How can a binder grip a surface that offers mostly small side chains and exposed backbone? That is the problem at this glycine-rich, largely helical site on a predicted SnoaL-like aldol condensation-catalyzing enzyme from Actinomadura madurae. Nothing here is measured in a lab: the structures are predicted, and each effect is judged by a computed interface score.

Target sequence: MSAEIKNFVQRALAELIQTGDVDAFGKYLSDDFVHRRPDSTRNRVEWLAALRYALGPLAGMRVEILHVLADGDRVVMHSRRGLPGGPEIVVVDVLRVQDGLVAEVWEIIEPVAQAAAHLEWWETAGR

Starting nanobody: QVQLQESGGGLVQAGGSLRLSCAASGNTVSTYLMGWYRQAPGKEREFVAAITSSGSINYADSVKGRFTISRDNAKNTVYLQMNSLKPEDTAVYYCASGLWQYWGQGTQVTVSS

Folding the sequences together gives this model.
Amino acid sequence: MSAEIKNFVQRALAELIQTGDVDAFGKYLSDDFVHRRPDSTRNRVEWLAALRYALGPLAGMRVEILHVLADGDRVVMHSRRGLPGGPEIVVVDVLRVQDGLVAEVWEIIEPVAQAAAHLEWWETAGR
Amino acid sequence: QVQLQESGGGLVQAGGSLRLSCAASGNTVSTYLMGWYRQAPGKEREFVAAITSSGSINYADSVKGRFTISRDNAKNTVYLQMNSLKPEDTAVYYCASGLWQYWGQGTQVTVSS
């Protein structure tokens, strides 16, 4: 079960990576699909539009997959990404698979340059 | 084992034209996202044009109306026709296959004023 939904998510992504076909990628998303970030939520139409707009710039991005995990109906993808001259980021995507389609993605992005912002709350700053 | 080889670069006067070619082996250009990117000295690599497997085409705003991407499936080759060239088009032009999978070695385009 977990291996099956991992394979499904990886196949959907591999097809997008190979073809660049955003409309075909949309067939892997449920009609009520939502993409969530801490600061925003986008429905299926809004998310696919954003992806189509970013397609060219995204093709120049370096992507290193660190982990792909699955438990129940969730797949977690943990990656490091960098645009040439842009920020290096760490990304965690939590995907929920329902009825053979991706129904929800939570995406957490941490820019590497900003990673220390929380440490002042937990550690002694300076001297 | 995908290999991409660009050709057709060179020196051209402003207002002139060039056609770049990207010969692919180890993949089929009709089933891959194929794209052109460029990098000028001291600048970041930027998107120029792409054609999806389904034939949808996108251009960077800076080249719309001047550049045309096309493909010849029989020759497994993608082209970039560059018209009305400007000095700011000077760069190394790279062919790419897939979203971030394969890159060519690049071909220099120099547009003199």

Numbering runs sequentially along each chain, without an antibody scheme. At the start, binder Leu99 (CDR3), Leu33 (CDR1) and Ser53 (CDR2) form backbone-to-backbone hydrogen bonds with target Ile17, Gln18 and Thr19, respectively. The binder's framework aromatics Tyr37, Phe47 and Trp103 cover target Gly56, Ala59 and Gly60. Each variant is made from the incumbent, the best binder so far, and compared with it.

With Thr28→Ile and Leu33→Gly in CDR1 and Asn58→Gln in CDR2, the modelled interface deteriorates sharply. No reliable pose emerges. Of the three original residues only Leu33 engages the target firmly, so a plausible cause is that glycine removes its packing against target Gly20 and loosens a hydrogen-bonded backbone.

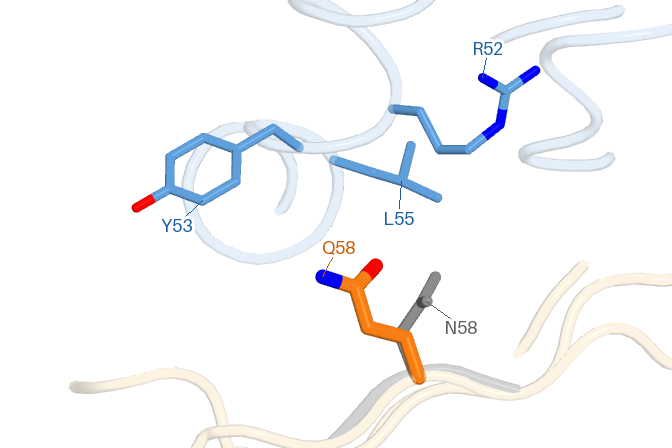
Asn58→Gln is overlaid on the incumbent's pose, with the old side chain gray, the new one orange, and target Arg52, Tyr53 and Leu55 blue. Here and below, any dashes link polar atoms that lie close in one sampled model; a bond that most other predictions lack is treated as absent in the text.

Thr52→Asn and Ser53→Trp in CDR2, with Leu99→Glu, come out far behind in the prediction, and the binder's placement becomes uncertain. Leu99 normally lies against target Ile17, Leu55 and Ala59, where a carboxylate may be costly to bury. Either CDR2 substitution could also contribute.

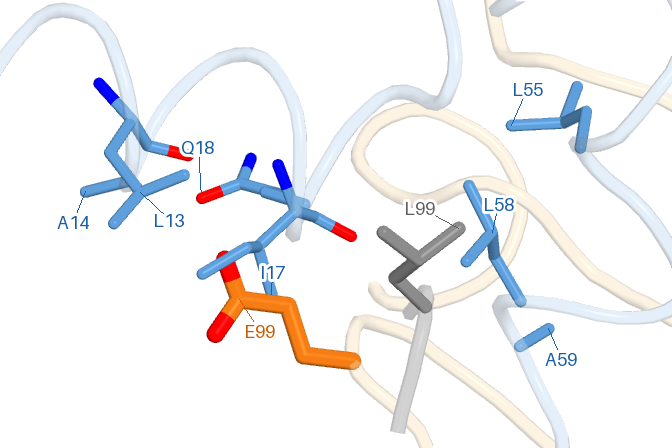
Leu99→Glu is overlaid on the incumbent's pose near target Ile17, Leu55 and Ala59.

Tyr32→Trp in CDR1, Leu33→Ile and Leu99→Ile leave the score essentially level, and the incumbent stays. Trp32 still meets target Gln18, Ile99 reproduces the leucine's contacts, and Ile33 adds target Thr19 and Leu55. Similar chemistry seems to preserve the fit without improving it.

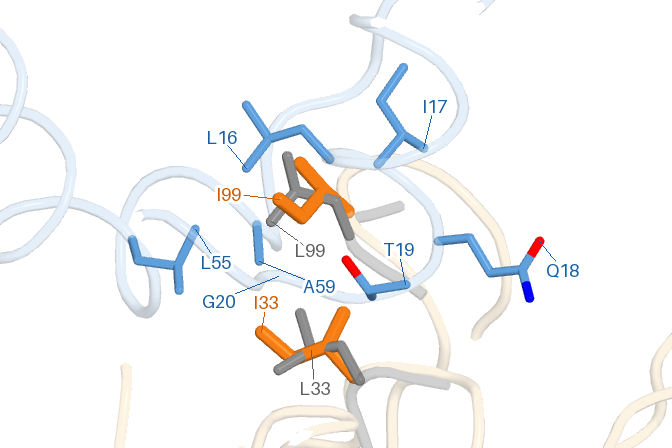
Leu99→Ile and Leu33→Ile appear with target Ile17, Gln18, Thr19 and Leu55.

The pair Thr52→Ile and Leu99→Tyr is predicted to weaken binding greatly. Thr52 sits against target Gly20, and Leu99 among aliphatic side chains. Larger residues may crowd either spot, although the resulting pose is too doubtful to tell.

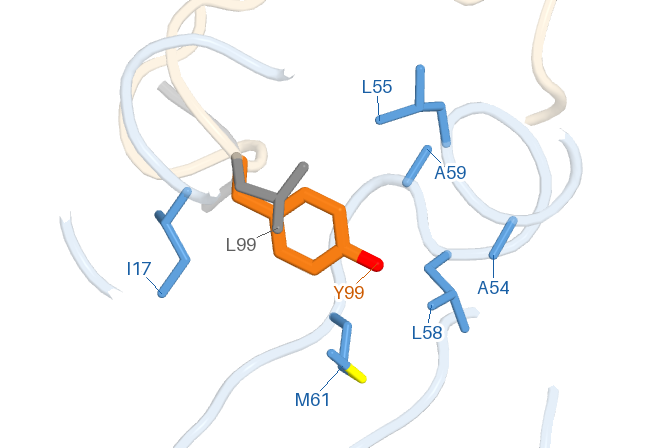
Leu99→Tyr is shown near target Ile17, Leu55 and Ala59.

Thr31→His in CDR1 with Trp100→Tyr in CDR3 makes no appreciable difference to the prediction and is not kept. Position 31 bonds to target Gln18 through its backbone, which histidine can also do. Tyr100 covers the same hydrophobic target residues as tryptophan: Ile17, Met61 and Val63.

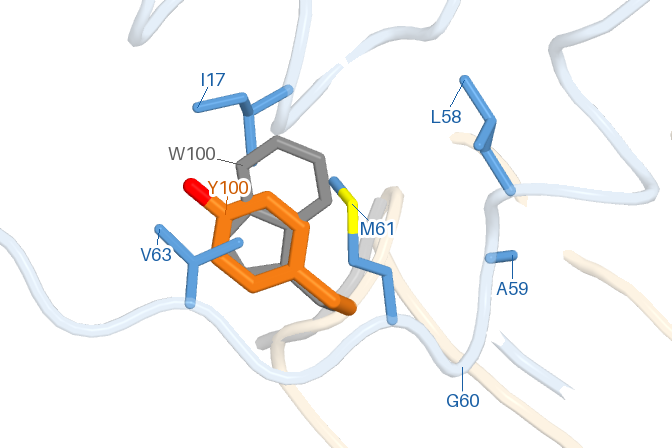
Trp100→Tyr is drawn with target Ile17, Met61 and Val63.

A variant carrying Leu99→Thr and Gln101→Leu in CDR3 is far inferior by the score. Both original residues touch target Ile17, and their replacements yield no dependable pose. Threonine offers less nonpolar surface and leucine removes a polar amide, but the two effects cannot be separated.

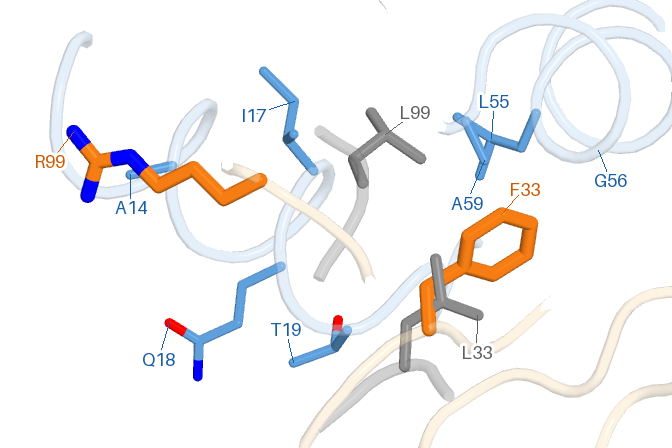
Leu99→Thr and Gln101→Leu appear beside target Ile17, Gln18 and Leu55.

Thr31→Gln with Gln101→Val also falls far behind in the prediction, with no clear docking position. Gln101 has again given way to a hydrophobic residue, which hints that its length or polarity matters beside target Ile17. Gln31 remains a suspect too.

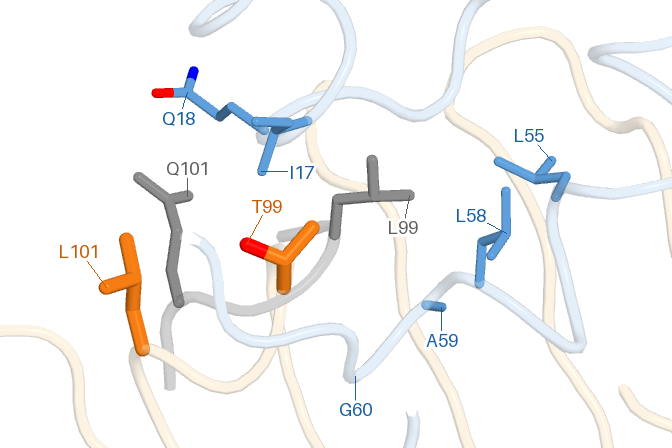
Gln101→Val is shown with target Ile17, Gln18 and Met61.

After Tyr32→Lys and the CDR2 substitution Ser54→Arg, the modelled interface deteriorates severely. Tyr32 rests on target Gln18, while Ser54 only grazes target Asp21. Arginine could in principle pair with that aspartate, but no trustworthy pose supports a salt bridge.

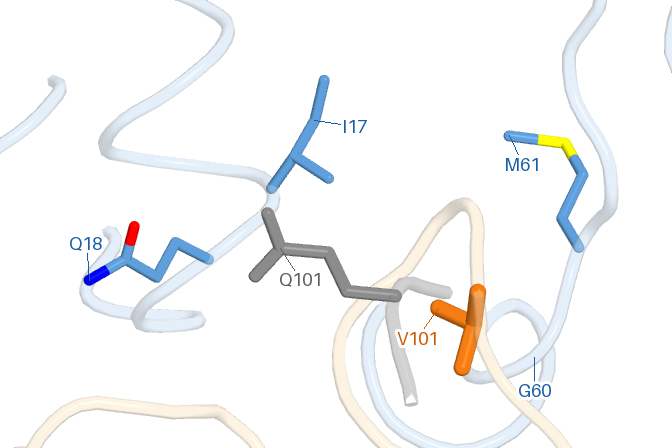
Tyr32→Lys and Ser54→Arg are overlaid on the incumbent's pose near target Gln18, Thr19 and Asp21.

Thr31→Gln with Ser54→Thr is inferior by the score, and its pose is unresolved. The original contacts, a backbone bond to target Gln18 and a brush with target Asp21, do not explain the loss.

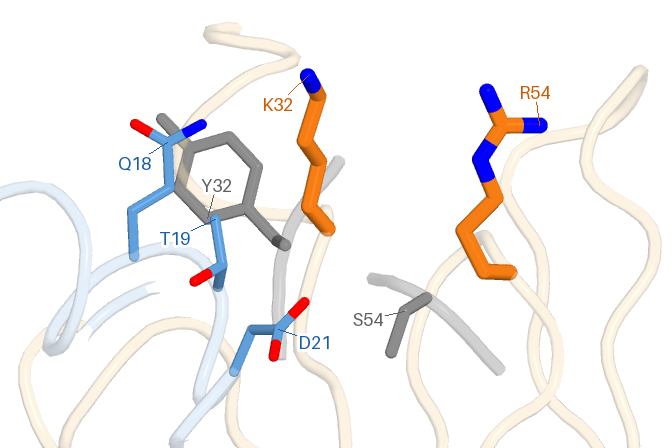
Ser54→Thr and Thr31→Gln appear with target Gln18 and Asp21.



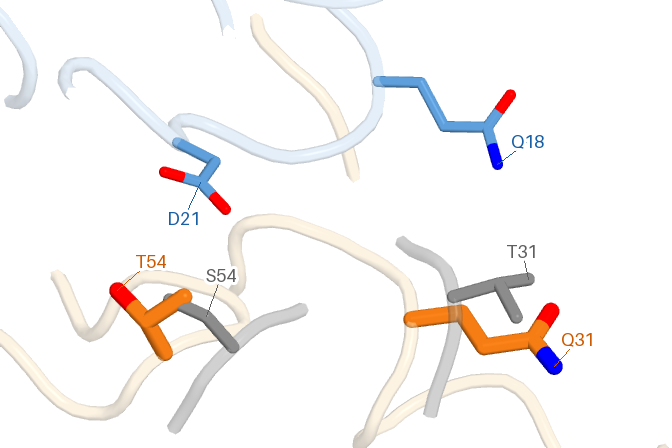
Thr31→Gln and Ser54→Thr are shown with target Gln18 and Asp21.

With Thr52→Ser and the CDR3 substitution Ala96→Tyr, the modelled interface improves, and this variant becomes the incumbent. Ala96 makes no steady contact, whereas Tyr96 reaches target Ala59 and Gly60 and hydrogen-bonds to the latter's backbone. A flat ring with a hydroxyl suits such an open surface and is the likelier contributor, since Ser52 simply keeps the contact with target Gly20. Meanwhile, binder Thr31 loses its bond to target Gln18, and binder Leu99 lets go of target Ile17.

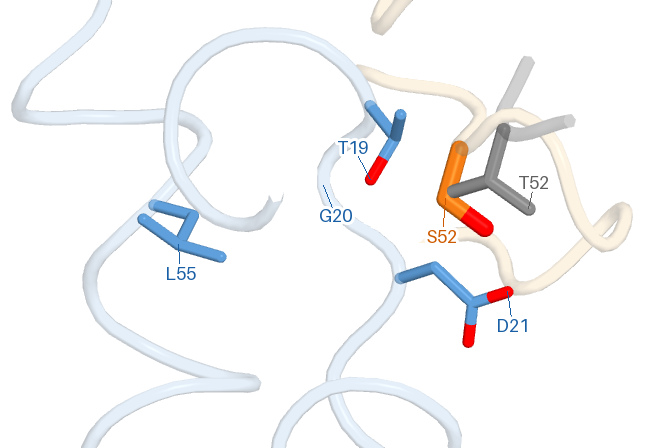
Thr52→Ser is drawn with target Thr19, Gly20 and Asp21.

Adding Thr31→Lys, Ser56→Ile and Leu99→Ala is predicted to strengthen binding, and all three are carried forward. In CDR2, Ile56 packs against target Arg52, which the serine did not steadily reach. Nearby, binder Ser53 gains another bond to the backbone of target Thr19, and binder Ser54 settles against target Asp21. Positions 31 and 99 make little or no contact before or after, so the gain probably arises in CDR2.

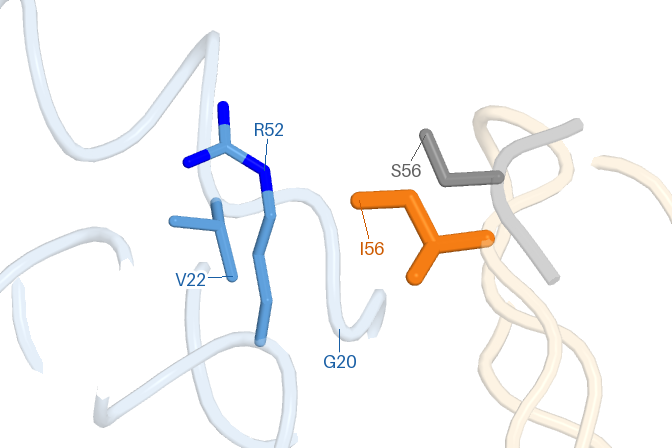
Ser56→Ile is shown with target Gly20, Val22 and Arg52.

Leu33→Trp, Ser53→Arg and the CDR3 substitution Gly98→Arg come out far behind this incumbent in the prediction. Leu33 and Ser53 hold the backbone of target Gln18 and Thr19, while Gly98 skims target Ile17 and Gln18. Three bulkier residues may prevent that close approach, which would account for the lack of a convincing pose.

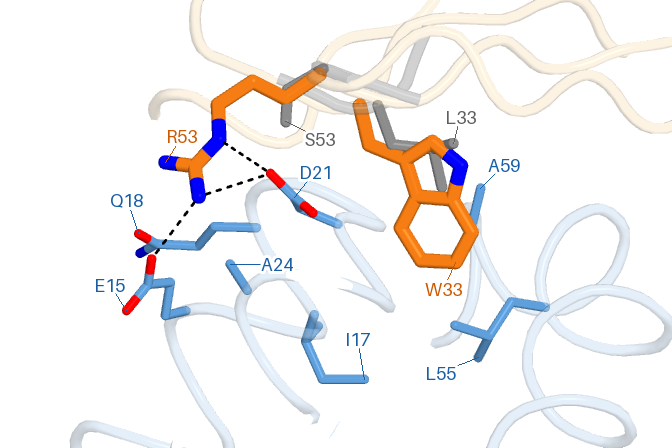
Leu33→Trp and Ser53→Arg appear near target Ile17, Gln18 and Asp21.

Tyr32→Arg with Ile57→Thr in CDR2 is predicted to weaken binding greatly. Arg32 only brushes target Gln18 and Thr19, replacing the tyrosine's firmer contact with Gln18. Binder Ser54 and Tyr96 lose target Asp21 and Gly60, respectively, although Trp100 picks up target Arg62. Position 57 has no steady contact in either form, so any effect it has is presumably indirect.

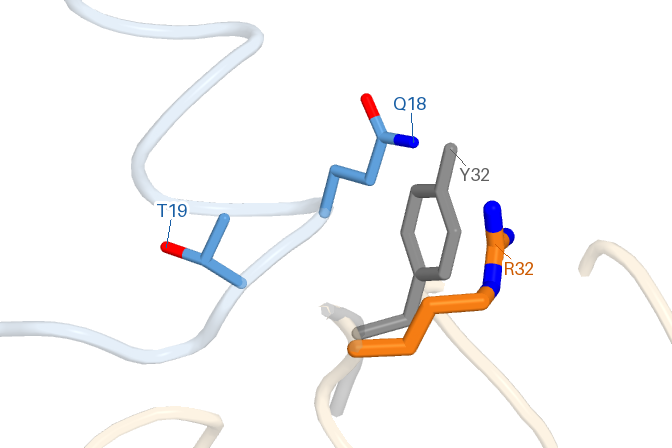
Tyr32→Arg is drawn beside target Gln18 and Thr19.

Under Tyr32→Trp, Ser54→Phe and Gly98→Asp, the modelled interface deteriorates steeply and the binder cannot be placed reliably. Trp32 was tolerated in an earlier variant, so suspicion falls on the bulky ring beside target Asp21 or on the loss of glycine's flexibility in CDR3.

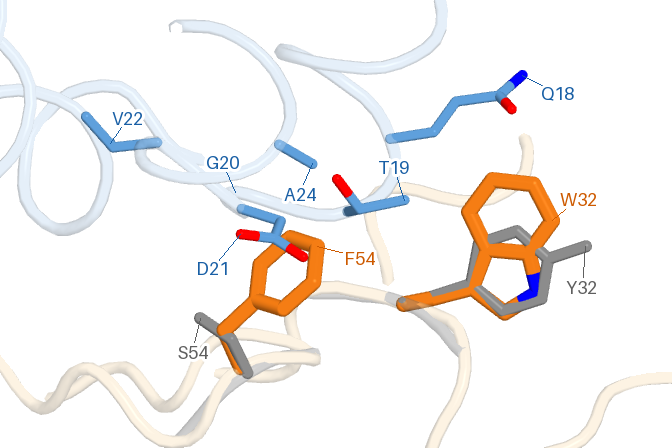
Ser54→Phe and Tyr32→Trp are overlaid on the incumbent's pose near target Gln18, Thr19 and Asp21.

Tyr32→His with Tyr96→Phe comes out behind in the prediction. The smaller His32 makes only glancing contact with target Gln18 and Thr19, and Phe96, lacking the hydroxyl, keeps target Ala59 but loses Gly60. Either loss of packing could be responsible.

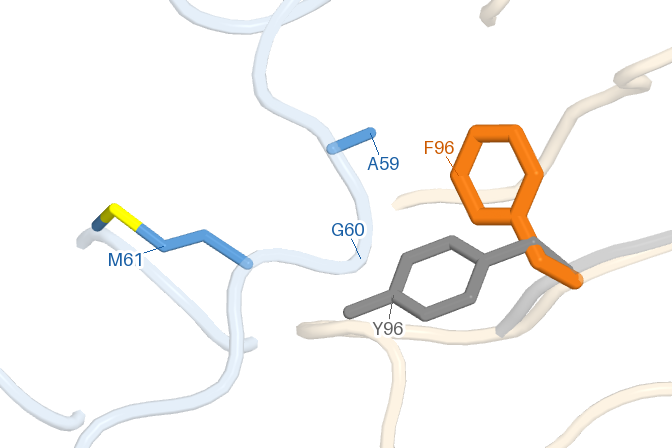
Tyr96→Phe is shown with target Ala59, Gly60 and Met61.

Tyr32→Arg with Met34→Ile, both in CDR1, is superior by the score and becomes the incumbent. Here Arg32 rests on target Gln18 as the tyrosine did, while position 34 has no steady contact before or after. The contacts do not explain the gain. Because the same arginine fared badly alongside Thr57, its partner substitution appears to matter, perhaps through the way the loops are supported.

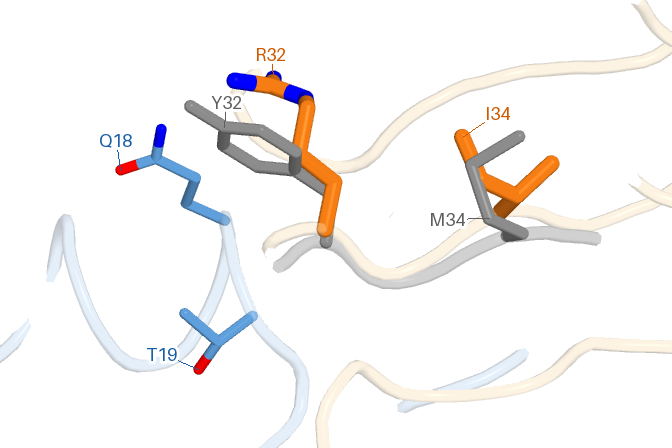
Tyr32→Arg and Met34→Ile appear with target Gln18 and Thr19.

This variant is the best overall and stands far ahead of the start in the prediction, with an interface modelled at moderate confidence. It carries Thr31→Lys, Tyr32→Arg, Met34→Ile, Thr52→Ser, Ser56→Ile, Ala96→Tyr and Leu99→Ala.

Final nanobody: QVQLQESGGGLVQAGGSLRLSCAASGNTVSKRLIGWYRQAPGKEREFVAAISSSGIINYADSVKGRFTISRDNAKNTVYLQMNSLKPEDTAVYYCYSGAWQYWGQGTQVTVSS

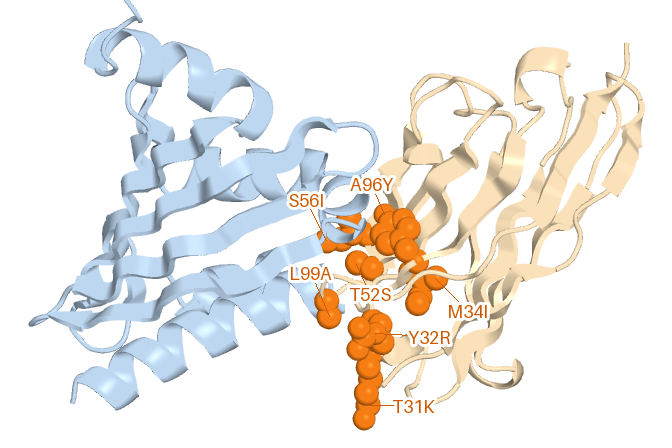
The whole final complex shows the target pale blue, the binder pale orange, and side chains that differ from the start as orange spheres.

The predictions favor a binder that lies close to this target and hydrogen-bonds to its backbone. Binder Leu33 and Ser53 pair with target Gln18 and Thr19, while the small Ser52 and Ser54 fit against target Gly20 and Asp21. Position 33 suits a hydrophobic residue such as leucine, isoleucine or phenylalanine. Position 32 appears to need a side chain that stays against target Gln18.

Across the rest of the site, the predictions favor tyrosine at 96, covering target Ala59 and Gly60 and now bonding to the backbone of Gly56, and an aliphatic residue at binder position 56, against target Val22 and Arg52. Binder Tyr37 and Asn58 add further bonds to the target backbone, with Phe47 and Trp103 supplying flat packing surfaces. Alanine suffices at 99 in the design built around Tyr96.

The patterns to avoid are bulky residues at 53 and 54, charged replacements for Gly98, aliphatic replacements for Gln101, and glycine or tryptophan at 33. Each was tried only alongside other substitutions, so these cautions are inferences from the predictions.